Designing a minibinder against Candida FMC1

The target is the mitochondrial ATP synthase assembly factor FMC1 from Candida.

Target sequence: MSIFTKQFPNLKQLQKNITQELLKYENSTARSLSKAELEKTRTYYNYLKKVKLSKGEISAIKDIDTKLADLSKDKFQHQAELQNKNSLNGITENITNEKLPHEYKLNNLNNVHQYLKNQREYFELLTRYNPGLLMSQADNVSKTANKVGLEVPN

Starting binder: HHSFQMQLMHQILVYMMKIKYKNPERTIKLDYKIFKQVNEEELKDLEEKDKGGELAGEIEAKREEMERGKKEYERQMKENRAIQKILAKQ

The two are predicted to dock like this:
Amino acid sequence: MSIFTKQFPNLKQLQKNITQELLKYENSTARSLSKAELEKTRTYYNYLKKVKLSKGEISAIKDIDTKLADLSKDKFQHQAELQNKNSLNGITENITNEKLPHEYKLNNLNNVHQYLKNQREYFELLTRYNPGLLMSQADNVSKTANKVGLEVPN
Amino acid sequence: HHSFQMQLMHQILVYMMKIKYKNPERTIKLDYKIFKQVNEEELKDLEEKDKGGELAGEIEAKREEMERGKKEYERQMKENRAIQKILAKQ
Repeated sequence: MSIFTKQFPNLKQLQKNITQELLKYENSTARSLSKAELEKTRTYYNYLKKVKLSKGEISAIKDIDTKLADLSKDKFQHQAELQNKNSLNGITENITNEKLPHEYKLNNLNNVHQYLKNQREYFELLTRYNPGLLMSQADNVSKTANKVGLEVPN
Repeated sequence: HHSFQMQLMHQILVYMMKIKYKNPERTIKLDYKIFKQVNEEELKDLEEKDKGGELAGEIEAKREEMERGKKEYERQMKENRAIQKILAKQ
């Protein structure tokens, strides 16, 4: 009885696993975006600080340092729980409401779950070995940030 | 005939694409804000140094670069909003 139960995960567990993979995708995407935006904004403020210092505008440097300190706060990790609860509920309701044989649902849900998990792990490997891959739209701002960074000697 | 698996994957793909294209609008706006601010400061500096017209070529090149950047921003926003509109019909 317990051995048979361990070999066949129920629909509720597979639904939960699929939902968790979607939340991981959303959180990973949002974290990558927030990190890229933080780095771009930090690089811009450091550039502006260098410009203001070279012109002797010392009072502006305090304002810039205040903005730089504010950038150190990590506010992003809570956004996925609030923003997407209703969207995920819609997907999970479709899974549970389908009138199909139980074994077909289990097999199909398991295939979907394994696909999402493998895709996430694949993208995590790509990001580890190609750090710029998820930042393709950041190329224009990376070029601007590199311009200001290239004007900063060693 | 679409299988349950294929219908579920379609819903998941639409969900993932909505996330992909909702977030880039914020990035496109940030990129343009920084681009605009950097180039406006550089243009102002060139105009202050250009007492006799000797920097007129550099000023015009900078203005052309700023106009290209504005048009690219407008293109990126239009494309992203068009994709979001298509996805909203799913």

All structures and binding effects here are computed predictions, not measurements.

1. L13A shortens a binder leucine that has no steady contact with the target. The resulting complex is likely about as tight as the starting one. Alanine makes no steady contact either, suggesting that the extra bulk matters little here. The starting design remains the current lead.

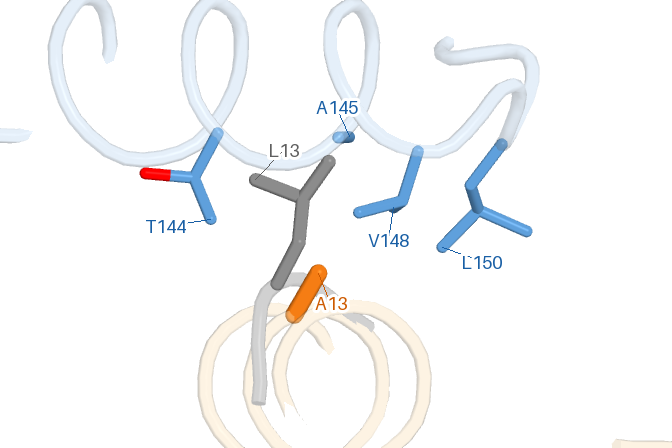
L13A near target T144, A145, V148 and L150, with the old side chain in gray, the new one in orange and target residues in blue. In every panel, a dashed line is a polar contact in that particular model; the text follows the consensus of the predictions, so the two can differ.

2. K20L replaces a lysine that only grazes target Y25. Predicted binding is essentially unchanged. The leucine settles against target Y25, A138 and V141, but the added hydrophobic contact brings no clear benefit, and it is not kept.

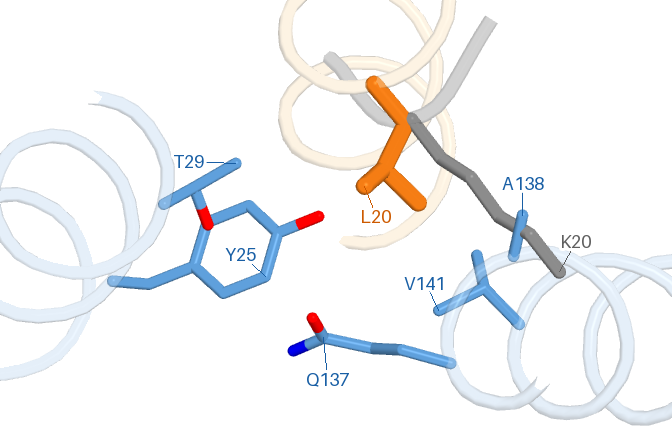
K20L with target Y25, A138 and V141.

3. F4Y/L30R changes a phenylalanine nestled among target E98, L100, K105 and N108, and a leucine resting on target E37. The pair is predicted to compromise affinity severely and is dropped. No reliable bound arrangement emerges, so neither the added hydroxyl nor the new positive charge can be singled out.

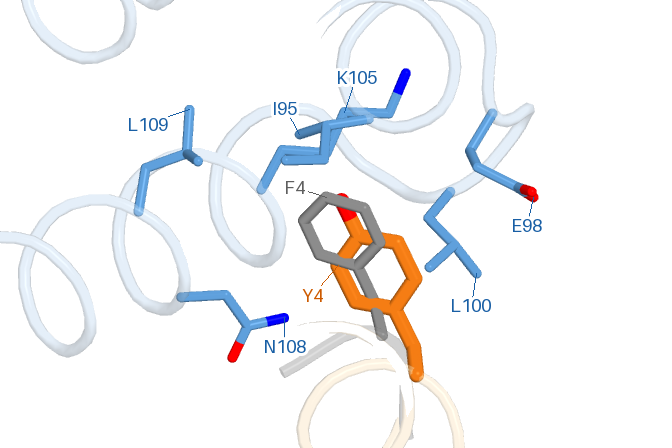
F4Y with target E98, L100, K105 and N108.

4. I28N puts a polar amide in place of an isoleucine with no lasting target contact. The modelled association is on par with the current lead, which stays. Asparagine also leaves the target alone, which probably explains the indifference.

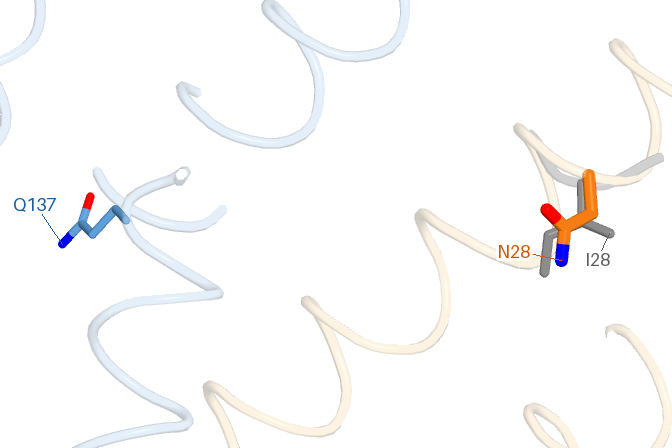
I28N near target Q137.

5. R26I/D31F/E42F replaces charged residues with hydrophobic ones. Binder R26 and D31 form salt bridges with target E37 and K40, respectively, and binder E42 hydrogen-bonds to target Y47. This variant is expected to stick far worse and is discarded. Its placement on the target is uncertain, but the new side chains cannot supply those polar bonds, a plausible collective cost.

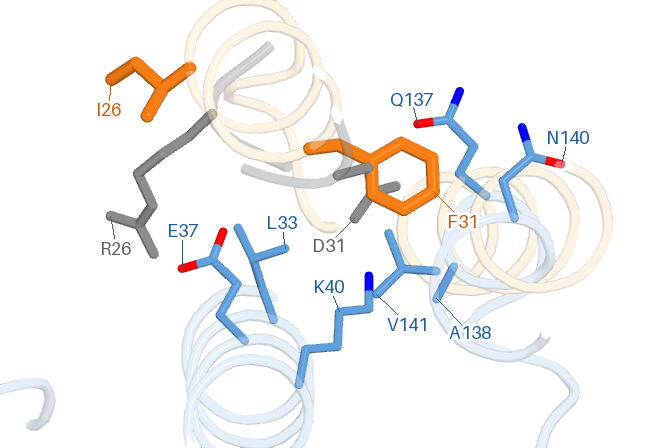
D31F and R26I, overlaid on the earlier design's pose, with target L33, E37 and K40.

6. I34L/E41Y/E42R alters an isoleucine lying against target K40 and Y44, a glutamate paired with target K55, and the glutamate bonded to target Y47. The predicted verdict is greatly reduced binding, so the current lead stands. The variant cannot be placed with confidence. Trading acidic residues for an aromatic and a base may suit this lysine-rich target helix poorly.

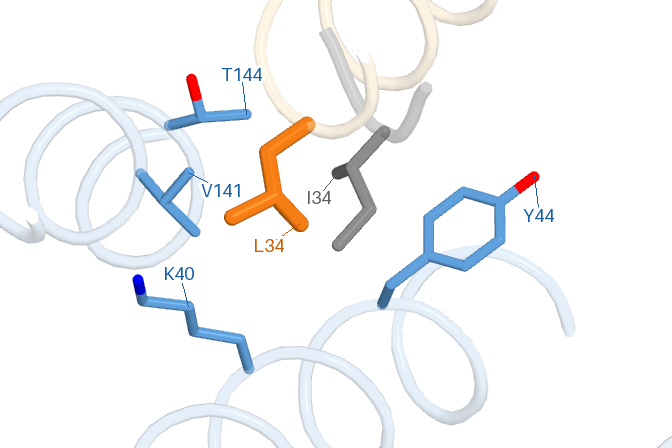
I34L, overlaid on the earlier design's pose, with target K40 and Y44.

7. Y15Q/L30E/I34L removes a tyrosine that contacts target L22, S87, L88 and I91 and hydrogen-bonds to E26. It also changes the leucine on target E37 and the isoleucine on target K40 and Y44. The complex is likely much looser, and the variant is set aside. Without a dependable pose, the lost ring and a glutamate beside target E37 are only suspects, as is I34L, shared with the previous variant.

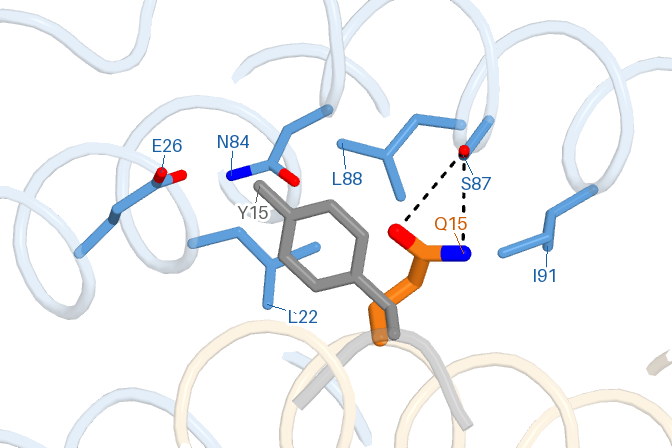
Y15Q with target L22, E26, S87, L88 and I91.

8. H10M/Q37G replaces a histidine with no steady target contact and a glutamine that leans on and hydrogen-bonds to target Y44. Predicted binding improves, making this the current lead. Methionine reaches target V148 and L150, glycine barely meets Y44, and binder E48 gains a salt bridge to target K55. The new hydrophobic contact may outweigh the lost bond, though neither substitution is tested alone.

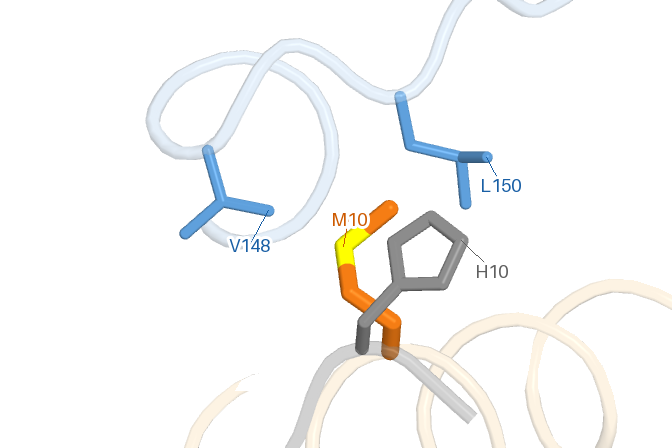
H10M with target V148 and L150.

9. E42D shortens a glutamate that now only brushes target Y47. The substitution is predicted to compromise affinity and is not kept. Aspartate brushes Y47 too, while far away binder F4 loses target L109 and binder Q5 loses target N108 and N111. The local contacts do not explain this; aspartate's lower helix propensity might contribute.

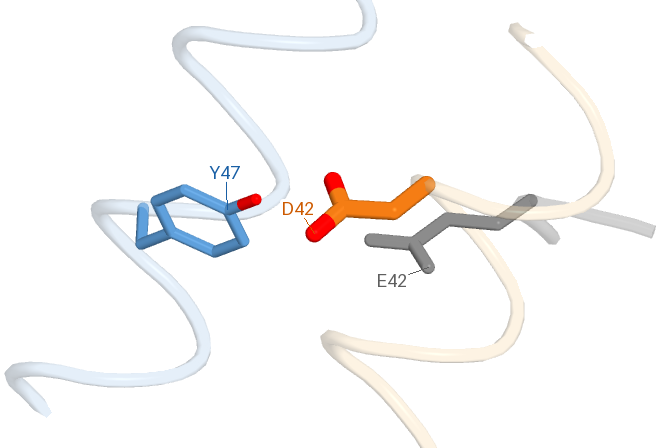
E42D beside target Y47.

10. K20Q/K29E/L30Q changes a lysine that now touches target A138 and bonds to D139 and S142, another lysine with no steady contact, and a leucine against target E37 and K40. The computed association is favored over the current lead, which this variant replaces. Binder Q20 hydrogen-bonds to target Y25, and binder E29 makes no steady contact. Binder Q30 retains leucine's contacts and adds hydrogen bonds to target T41 and the E37 backbone. Neutral amides seem to suit these partly polar surfaces, although the credit cannot be divided.

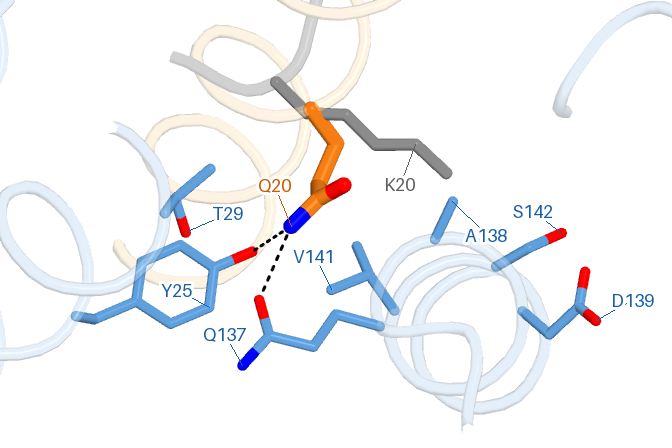
K20Q with target Y25, A138, D139 and S142.

11. N23K/N39L swaps an asparagine resting on target L33 and another with no steady contact. The variant is predicted to stick far worse and is rejected. Binder K23 touches target L33 and L134, while L39 skims target T144. The binder shifts, and its Q5, Q11 and I12 lose contacts with target N111, N94 and I91, respectively. The new contacts may come at the expense of seating the helix's N-terminal end.

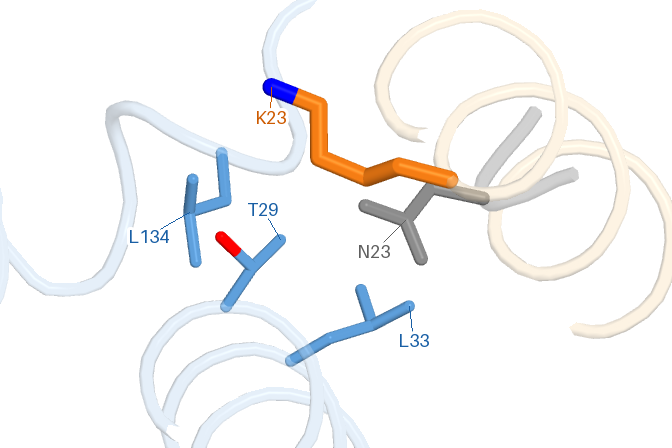
N23K with target T29, L33 and L134.

12. P24K replaces a proline in the binder's first helix that has no steady target contact. The predicted verdict is improved binding, and P24K joins the current lead. Lysine makes no steady contact either, so the interface offers no direct explanation. Proline lacks the backbone NH that a helix uses for hydrogen bonding, and removing it may steady the binding helix.

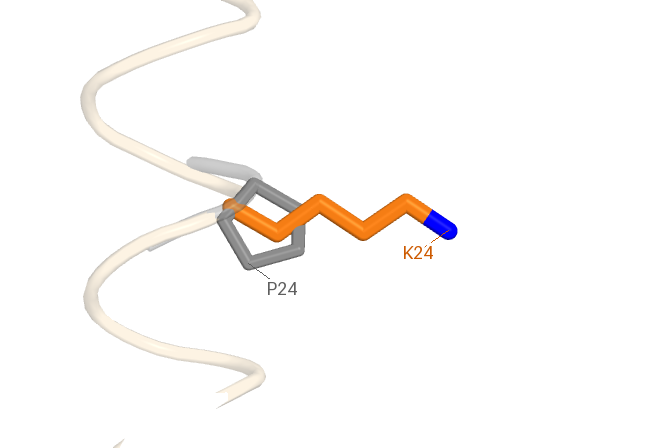
P24K, with no target residue close enough to be drawn.

13. Q5S/L8R/R26F changes a glutamine touching target N108 and bonded to N111, a leucine against target I95 and V112, and an arginine on target L33 and paired with E37. The complex is likely much looser, so the current lead holds. Binder S5 hydrogen-bonds to target Y104 and N108, and R8 bonds to N108 but loses target V112. Binder F26 keeps the old neighbors without the salt bridge. That loss and a charge on a hydrophobic patch could both hurt.

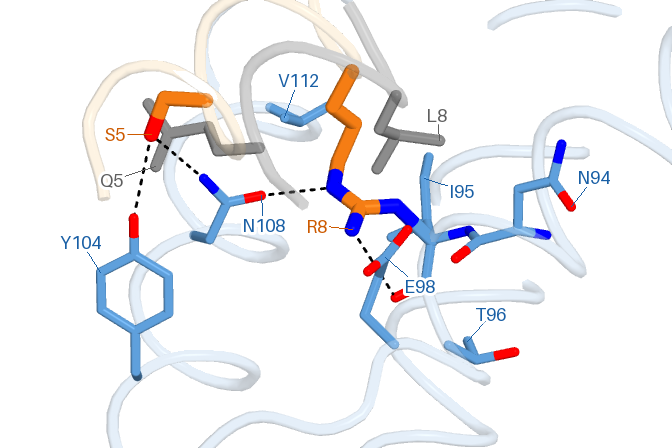
L8R and Q5S with target I95, Y104, N108 and V112.

14. Q5N/I12K shortens the glutamine bonded to target N111 and replaces an isoleucine lying against target L22 and L116. Binding-wise, the variant is predicted to be badly impaired, and it is dropped. Binder N5 bonds to target N108 instead, while K12 sits among target L22, I91 and L116. Placing a charge among these hydrophobic residues is the likelier problem, though it is not isolated.

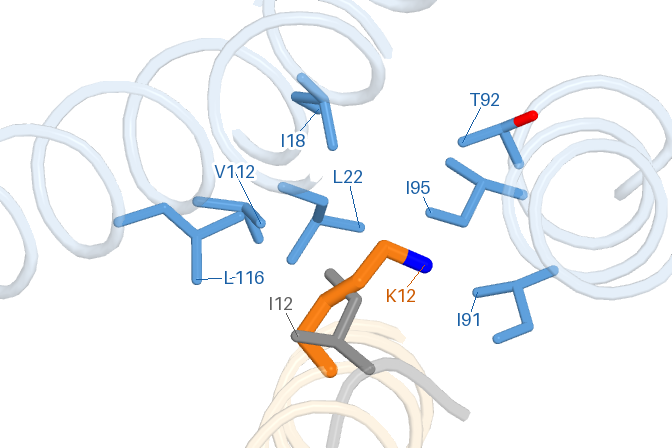
I12K with target L22, I91 and L116.

15. I19R/I34F/E48H alters an isoleucine on target Y25 and E26, another on target K40 and Y44, and the glutamate paired with target K55. Together they are predicted to compromise affinity severely and are not kept. Binder R19 gains a salt bridge to target E26 but leaves Y25, F34 adds target T41, and H48 loses K55. Binder Q11 also lets go of target N94. The gains apparently cannot offset these losses.

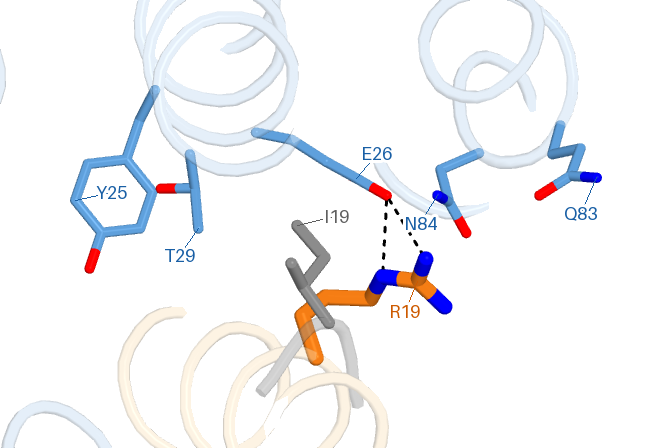
I19R with target Y25, E26 and T29.

16. Y15W/D31L/E41H replaces the tyrosine bonded to target E26 and the L22 backbone, along with acidic residues paired with target K40 and, now, K52. The modelled association is disfavored relative to the current lead, which stays. Binder W15 loses those hydrogen bonds and its contact with target S87 and L88. Binder L31 merely rests on target K40, and H41 hardly reaches target K52. Giving up so much polar pairing is a likely cause.

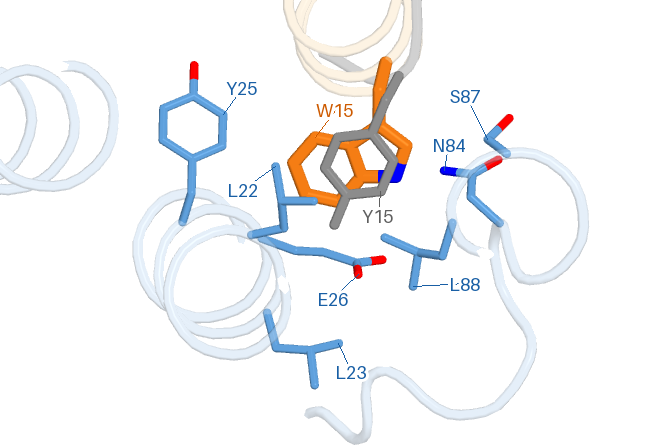
Y15W with target L22, Y25, E26, N84, S87 and L88.

17. M9L/T27W/Q30N changes a methionine on target V112 and Y115, a threonine grazing target L33 and K40, and the glutamine bonded to target T41 and the E37 backbone. The variant is expected to stick worse and is not adopted. Binder W27 spreads across target L33, A36, G132, L134 and M135. However, L9 loses target V112, and N30 trades glutamine's hydrogen bonds for one to target K40. Reduced reach at these positions may cost more than tryptophan adds.

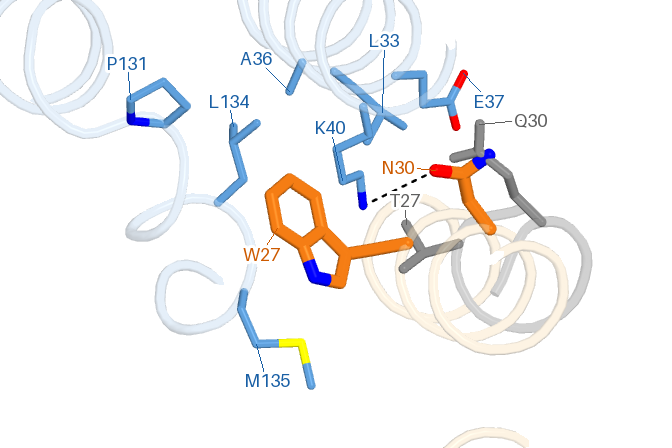
T27W and Q30N with target L33, A36, E37, K40, L134 and M135.

The best design overall is variant 12, carrying H10M/K20Q/P24K/K29E/L30Q/Q37G. It is predicted to bind far better than the start, with a confidently modelled interface, though binder M10's contacts with target V148 and L150 are not among the steady ones in this final model.

Final binder: HHSFQMQLMMQILVYMMKIQYKNKERTIEQDYKIFKGVNEEELKDLEEKDKGGELAGEIEAKREEMERGKKEYERQMKENRAIQKILAKQ

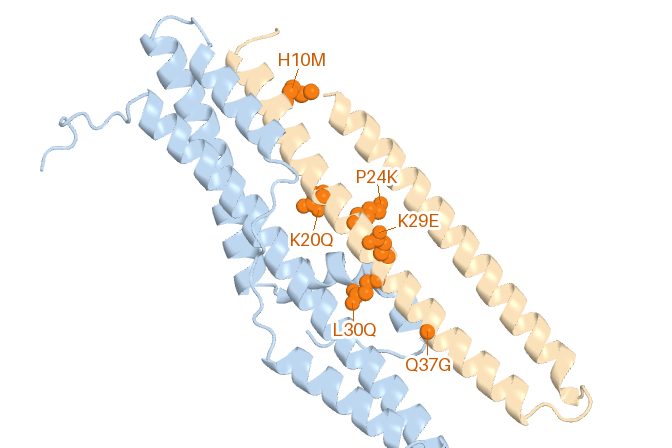
The final complex, with the target in pale blue, the binder in pale orange and side chains that differ from the start as orange spheres.

For this target, the predictions favor a long helix that is largely hydrophobic at one end of its binding face and more charged at the other. Binder F4, L8, M9 and I12 supply nonpolar side chains to target L22, I95, L100, L109, V112, Y115 and L116, with binder Q5 and Q11 bonding to target N111 and N94. Binder Y15 provides both a ring and hydrogen bonds around target L22 and E26, while binder I19 covers target Y25.

Further along, the favored design has glutamines at 20 and 30, a small residue at 23, and branched hydrophobics at 34 and 38 against target Y44. Its charges complement the target's: binder R26 meets target E37, and binder D31, E41 and E48 meet target K40, K52 and K55.

The predictions argue against charges at 8 or 12, against giving up salt bridges, and against counting on extra hydrophobic contact alone, though most of that evidence comes from combined substitutions. Single substitutions speak more directly: they favor lysine over proline at 24 and glutamate over aspartate at 42, while 13 and 28 tolerate the changes tried.